Target, a bacterial Cupin 2 conserved barrel domain protein: MNGFAALLENGSIMSQGREISTADIEWTPAAFPGVQLKHLLKAVDTDGRFSIHLVRVRDGHEIGDHAHATQHELHQVIEGFGLCVLSDREIDYAPGSCAVMPQGARHRVVAQGGDLHLLATFVPALL

Starting minibinder: MIFNFSDEEMEVLIDILPPSLKERMLSPHLSEEEEAYMREFIRQILEKVKSGDYEALREMIHGQV

This is the structural model for those sequences.
């Protein structure tokens, strides 16, 4: 069975009267080793209201401790397992996990036992 | 990290990087792997400034989770 992450990597987006293949969207490196993003929906697609990104954290790597000064962030785990440390609380990540990173809250996300894929939604849009 | 960037390059970085990336770039707590990665990440940013690829530049600088 193909994972849902693979379906999103090879899917489509209808925006601004145009269809864009997600396979044509480049993986952009994050500032943390082993972490990449596909920017699926950006501010231009939503009048700045939200953005959505497919995030890949390679096994043995993490999105290091950080915060977003101006956005709430929603994580939806679509494939793989990991740990989210949100302020002083640990949240186990598994397919179907859903967690809110409130604006300004420090968090980090660790992949465990394989690559972790999640959808990250930002309100308002990250870019 | 500073051993690989000229004074002119550092001036550009100070001007364009958001505070969170500056903090990470200058962190004294990066492992050897993290330092090497960050050095290459910053080199790619400078390359996009030089080539004028401003959309890719914006995504790298501001599109951090």
């Amino acid at each position: 069975m193909n994972g849902f992450a693979a379906l999103l990597e090879n899917g489509s987006i209808m925006s601004q009267g145009r269809e864009i293949s997600t396979a044509d969207i480049e993986w952009t490196p994050a500032a943390f080793p082993g972490v990449q993003l596909k920017h699926l929906l950006k501010a231009v697609d939503t009048d700045g209201r939200f953005s959505i990104h497919l995030v890949r954290v390679r096994d043995g790597h993490e999105i290091g401790d950080h915060a977003h000064a101006t956005q709430h962030e929603l994580h939806q785990v679509i494939e793989g397992f990991g740990l989210c440390v949100l302020s002083d609380r640990e949240i186990d990540y598994a397919p179907g996990s859903c967690a809110v990173m409130p604006q300004g809250a420090r968090h980090r996300v660790v992949a465990q036992g394989g690559d972790l894929h999640l959808l990250a939604t930002f309100v308002p849009a990250l870019l | 990290m500073i051993f690989n960037f000229s004074d002119e390059e550092m001036e550009v970085l100070i001007d364009i990087l958001p505070p969170s990336l500056k903090e990470r770039m200058l962190s004294p707590h990066l492992s050897e792997e993290e330092e090497a990665y960050m050095r290459e990440f910053i080199r790619q940013i400078l390359e996009k400034v030089k080539s004028g690829d401003y959309e890719a530049l914006r995504e790298m600088i501001h599109g951090q989770v």

The target site includes a largely nonpolar loop (P29 to P33), a pocket bordered by L37, V55, I63, F122, H66 and H68, and a patch formed by H39, K42 and L127. All structures and outcomes here are computed predictions, not assay results. Each round makes substitutions in the binder's parent sequence, the best so far, which changes only where stated.

## Round 1

Q: What does M25L+H62Y+V65A do? M25 has no lasting contact, H62 grazes target L126 and L127, and the terminal V65 fills the pocket.

A: The variant scores level with the parent sequence. A65 keeps only target V55 among its nonpolar partners, but its backbone hydrogen-bonds to H107 as well as H66, perhaps compensating.

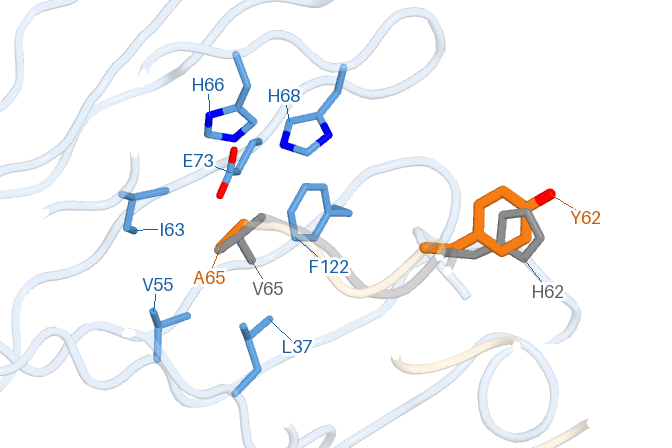
V65A and H62Y near target L37, V55 and H66, with old side chains gray, new ones orange and target residues blue. Here and below, any dashes link polar atoms that lie close in one sampled model; a bond that most other predictions lack is treated as absent in the text.

## Round 2

Q: How does R24N+E59Y fare? R24 touches target F32 and hydrogen-bonds to A31's backbone; E59, in helix 4, meets target H39 and L127 and forms a salt bridge with K42.

A: It comes out behind in the prediction. N24 loses the backbone bond. Y59 hydrogen-bonds to target K42, but the salt bridges from binder positions 55 and 59 both disappear, a likely cost.

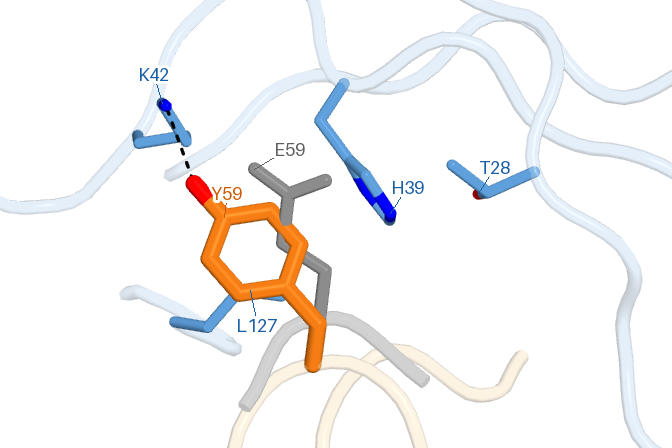
E59Y beside target H39, K42 and L127.

## Round 3

Q: What about E59D+M60F+Q64H? E59 pairs with target K42, M60 brushes T28 and P29, and Q64 rests on A30 and A31, bonding to the latter's backbone.

A: This scores below the parent sequence, with no reliable placement on the target. Aspartate may be too short for target K42, but the three effects cannot be separated.

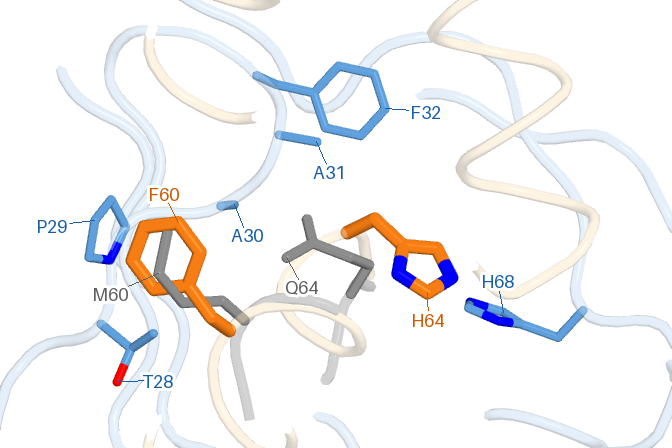
Q64H and M60F near target T28 to F32.

## Round 4

Q: What follows from G63K+V65F? G63, in the binder's tail, skims target L37, H39, L126 and L127, while V65 occupies the pocket.

A: The prediction puts it far behind, and its position is uncertain. Two larger side chains may crowd the tail's way into the pocket.

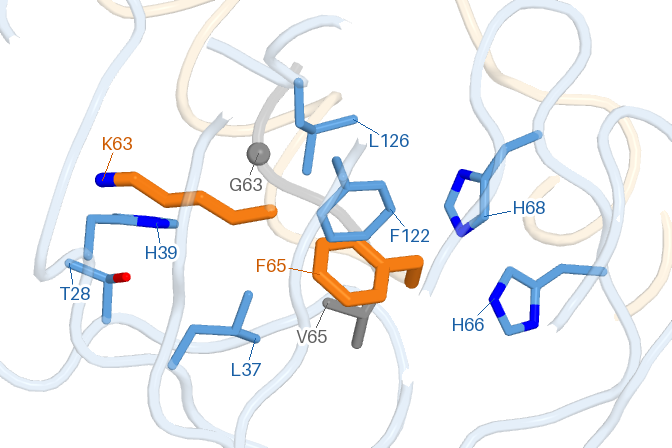
V65F and G63K near target L37, H39 and F122.

## Round 5

Q: How does R24L+F41M+Q64Y compare? All three original residues touch the target loop, with R24 and Q64 bonding to A31's backbone and F41 covering A30 and A31.

A: It scores far below the parent sequence and yields no dependable complex. Altering three loop contacts together may remove too much support.

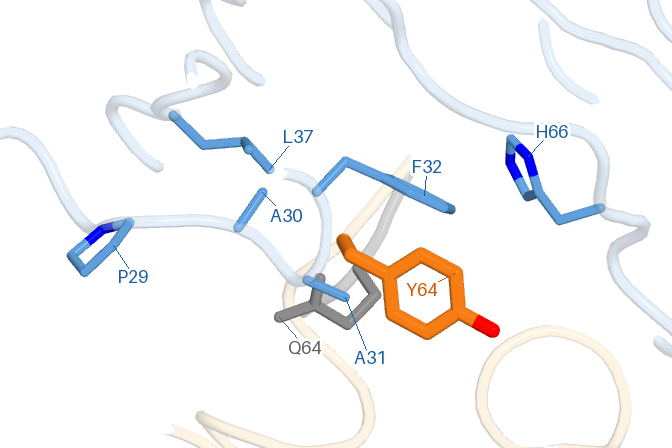
Q64Y beside target P29 to F32.

## Round 6

Q: What happens with R24N+R58M? R24 holds target A31 and F32, and binder R58 lies against target L127.

A: The pair comes out behind in the prediction. N24 preserves both loop contacts this time, while M58 leaves target L127. That loss may contribute, though it also occurs harmlessly in round 1.

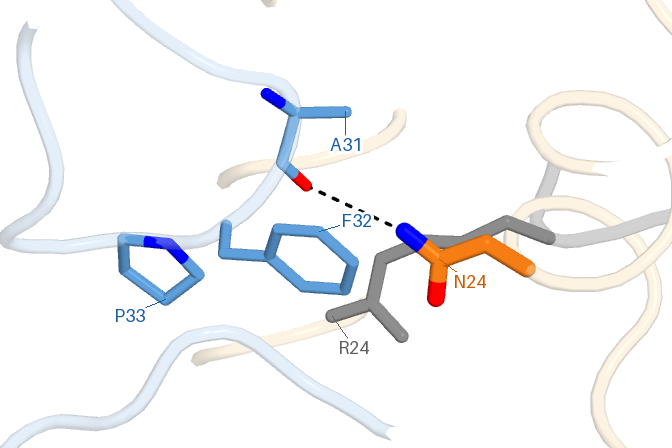
R24N beside target A31, F32 and P33.

## Round 7

Q: Where does R24I+H62Y+V65A land? R24 engages the target loop, H62 lightly meets target L126 and L127, and V65 sits in the pocket.

A: It scores above the parent sequence and replaces it. I24 lies against target F32, Y62 settles on L127, and A65's backbone bonds to H66, H68 and H107. Round 1 shares two of these substitutions, hinting that isoleucine suits the aromatic F32, although that round also carries M25L.

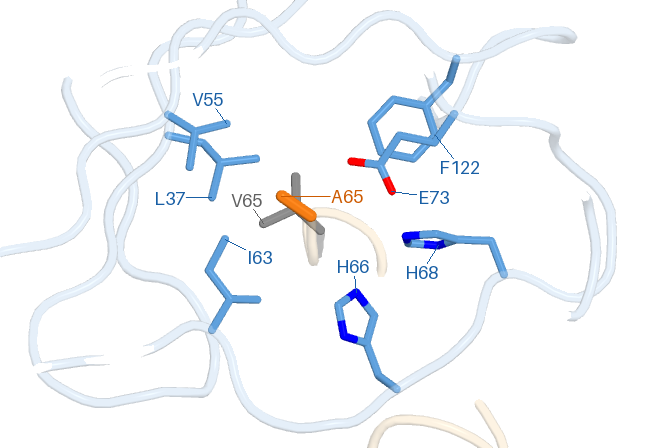
V65A among target L37, V55, H66 and H68.

## Round 8

Q: What is the effect of I14M+Y37H? I14 has no lasting target contact; Y37, in helix 3, spans target A31 to P33 and bonds to A30's backbone.

A: The variant comes out ahead in the prediction, and both substitutions carry forward. H37 retains tyrosine's contacts and M14 adds none. Binder E33 now touches target P33 and hydrogen-bonds to H61, possibly because the smaller ring lets the helix settle differently.

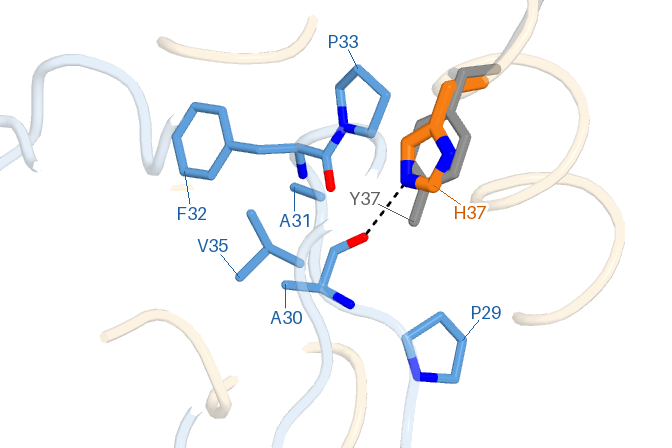
Y37H beside target A30 to P33.

## Round 9

Q: How does I24D+E59A do? I24 leans on target A31 and F32; E59 touches target H39 and pairs with K42.

A: It scores below the parent sequence. D24 leaves the loop, whose nonpolar surface probably disfavors a charge, and A59 cannot form a salt bridge. Binder E23 also loses its pairing with target R106.

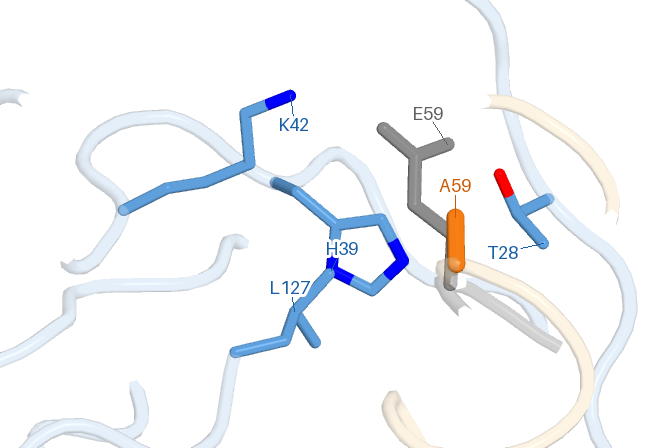
E59A near target H39, K42 and L127.

## Round 10

Q: What comes of H37F+E59D+A65G? H37 bonds to target A30's backbone, E59 pairs with K42, and A65 touches V55 in the pocket.

A: This falls far behind in the prediction, without a trustworthy arrangement. Phenylalanine has no hydrogen-bonding side chain, aspartate shortens the reach and glycine removes a methyl group; any could matter.

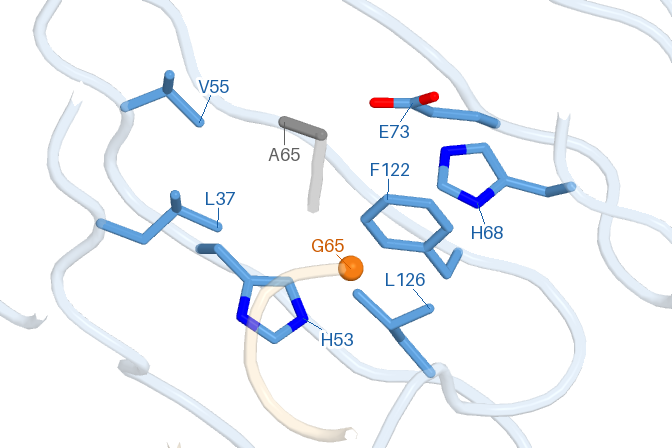
A65G near target L37, V55 and H68, with the variant laid onto the earlier design's pose.

## Round 11

Q: What does E34F+F41Y change? In helix 3, E34 touches target P33, and F41 covers target P29 to A31.

A: The two designs score about the same, so the parent sequence stays. Y41 keeps phenylalanine's contacts, suggesting that either ring fits. F34 adds target F32, while binder H37 loses target A31.

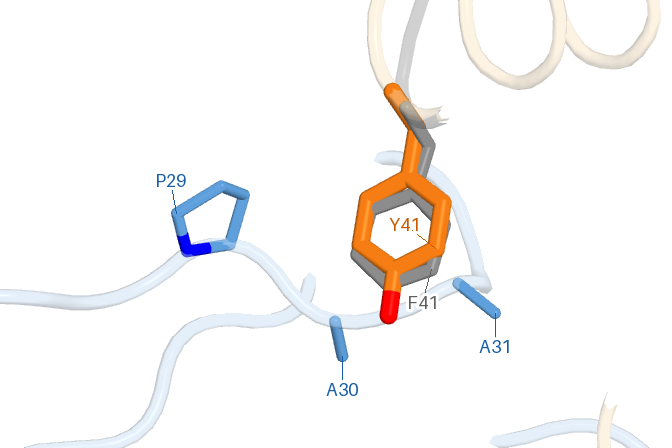
F41Y beside target P29, A30 and A31.

## Round 12

Q: How does I24T+E55L+E59Y turn out? I24 contacts target A31 and F32, and both glutamates pair with target K42.

A: It scores far below the parent sequence. T24 shifts to target P33, Y59 moves to L126 and L127, and L55 finds no steady partner. Removing both negative charges opposite target K42 plausibly unseats helix 4.

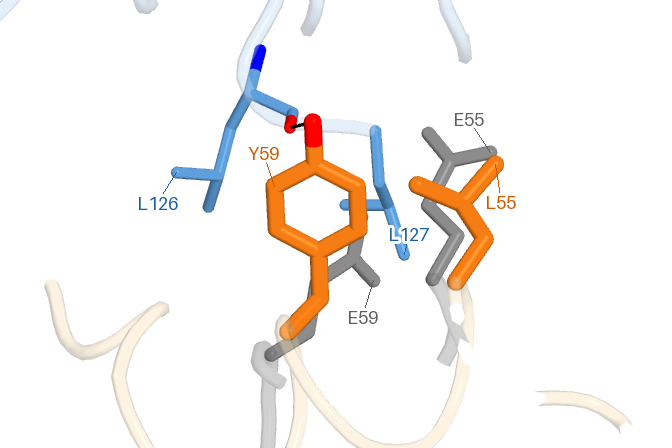
E59Y and E55L near target L126 and L127, with the old binder laid onto the new pose.

## Round 13

Q: What about I24M+E33R+E59Y? I24 sits on the target loop, E33 meets target P33 and H61, and E59 pairs with K42.

A: The prediction places it far behind. M24 keeps isoleucine's contacts, and R33 retains its partners while adding a bond to target G60's backbone. Y59 touches target K42, but both salt bridges there vanish again, a likelier explanation.

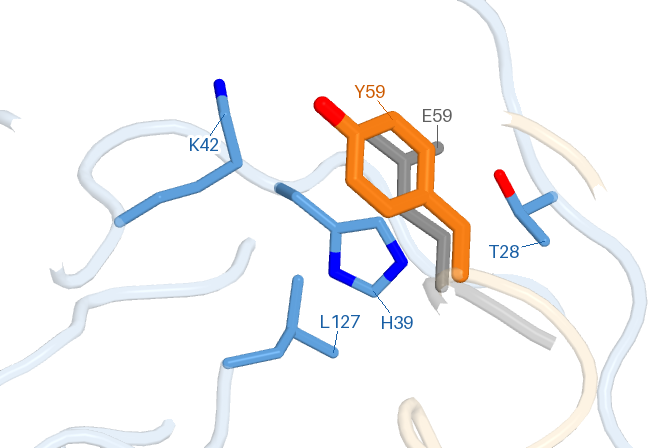
E59Y beside target H39, K42 and L127.

## Round 14

Q: How does M60Q+A65F fare? M60 grazes target T28 and P29; A65 touches V55 and bonds through its backbone to H66 and H107.

A: It scores far below the parent sequence. Q60 stays peripheral. F65 reaches target A30, F32, V35, L37 and I63 but loses V55, and its backbone bonds to H68 instead. The bulky ring seems to displace the tail, as binder Y62 and Q64 also lose contacts.

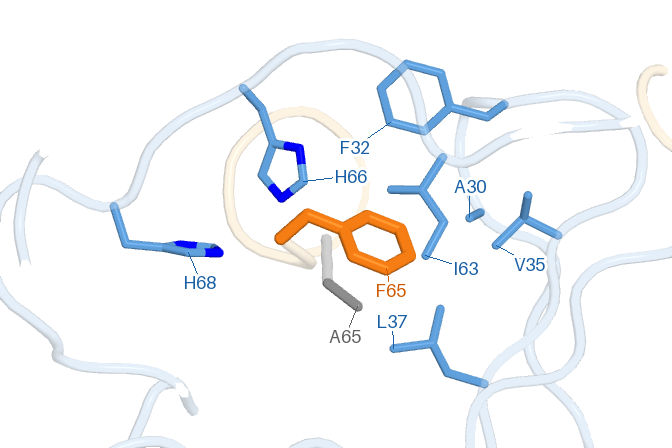
A65F among target F32, L37, I63 and H68.

## Round 15

Q: What results from S20Q+M25L+M38S? In helix 2, S20 brushes target A67 and M25 has no lasting contact; M38, in helix 3, skims target A31.

A: The variant comes out ahead in the prediction and becomes the parent sequence. Q20 lies along target H66 and bonds to A67's backbone, L25 reaches A31, and S38 sits clear. Glutamine's longer reach may help, offsetting binder E23's lost salt bridge with target R106, but no substitution is isolated.

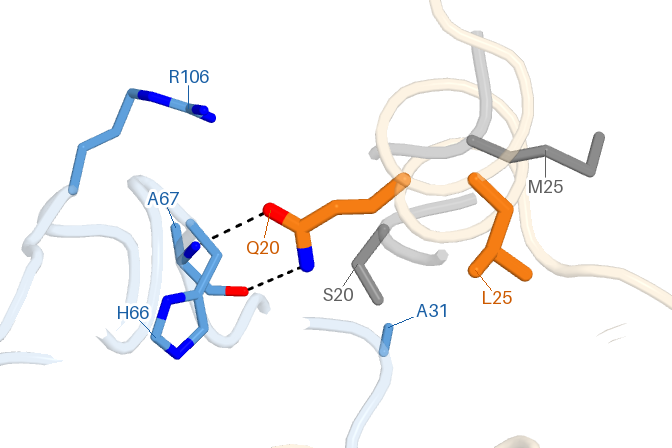
S20Q and M25L near target A31, H66 and A67.

## Round 16

Q: What does H37E+F41M+R58K do? H37 and F41 together cover target P29 to P33, and binder R58 touches target L127.

A: It scores far below the parent sequence, with no convincing placement. Replacing two rings, one with a charge, probably suits the nonpolar loop poorly.

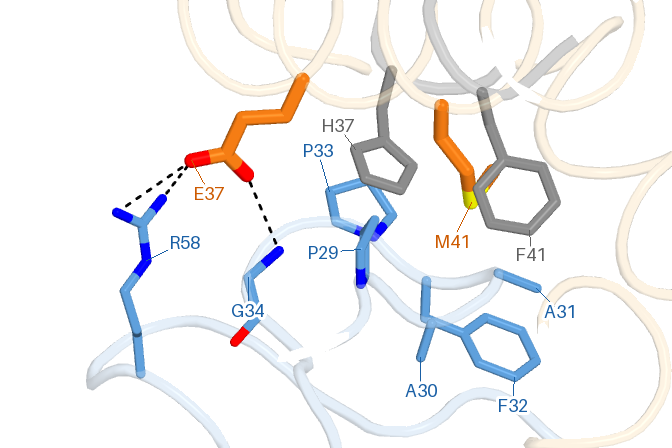
H37E and F41M beside target P29 to G34.

## The design and its target

The best design combines rounds 7, 8 and 15, and scores far above the start with a confidently predicted interface: MIFNFSDEEMEVLMDILPPQLKEILLSPHLSEEEEAHSREFIRQILEKVKSGDYEALREMIYGQA

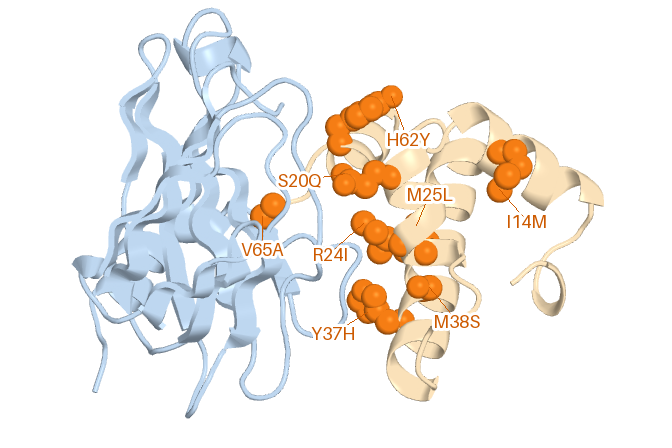
The final complex, with the target pale blue, the binder pale orange and side chains that differ from the start as orange spheres.

Q: What does this target want from a binder?

A: The predictions favor nonpolar and ring-shaped cover for the target's P29 to P33 loop: binder I24, L25, H37 and either phenylalanine or tyrosine at 41, with H37 and Q64 hydrogen-bonding to the loop's backbone. They favor glutamates at binder 55 and 59, facing target K42, and a small nonpolar residue at 65 whose backbone can reach the pocket's histidines. At the edges, binder Q20 and E33 add hydrogen bonds, and R58 rests on target L127.

Designs with acidic residues at binder 24 or 37, methionine at 41, any tested replacement for E59, or phenylalanine or glycine at 65 all score lower. These changes come bundled with others, so each is a feature to avoid provisionally.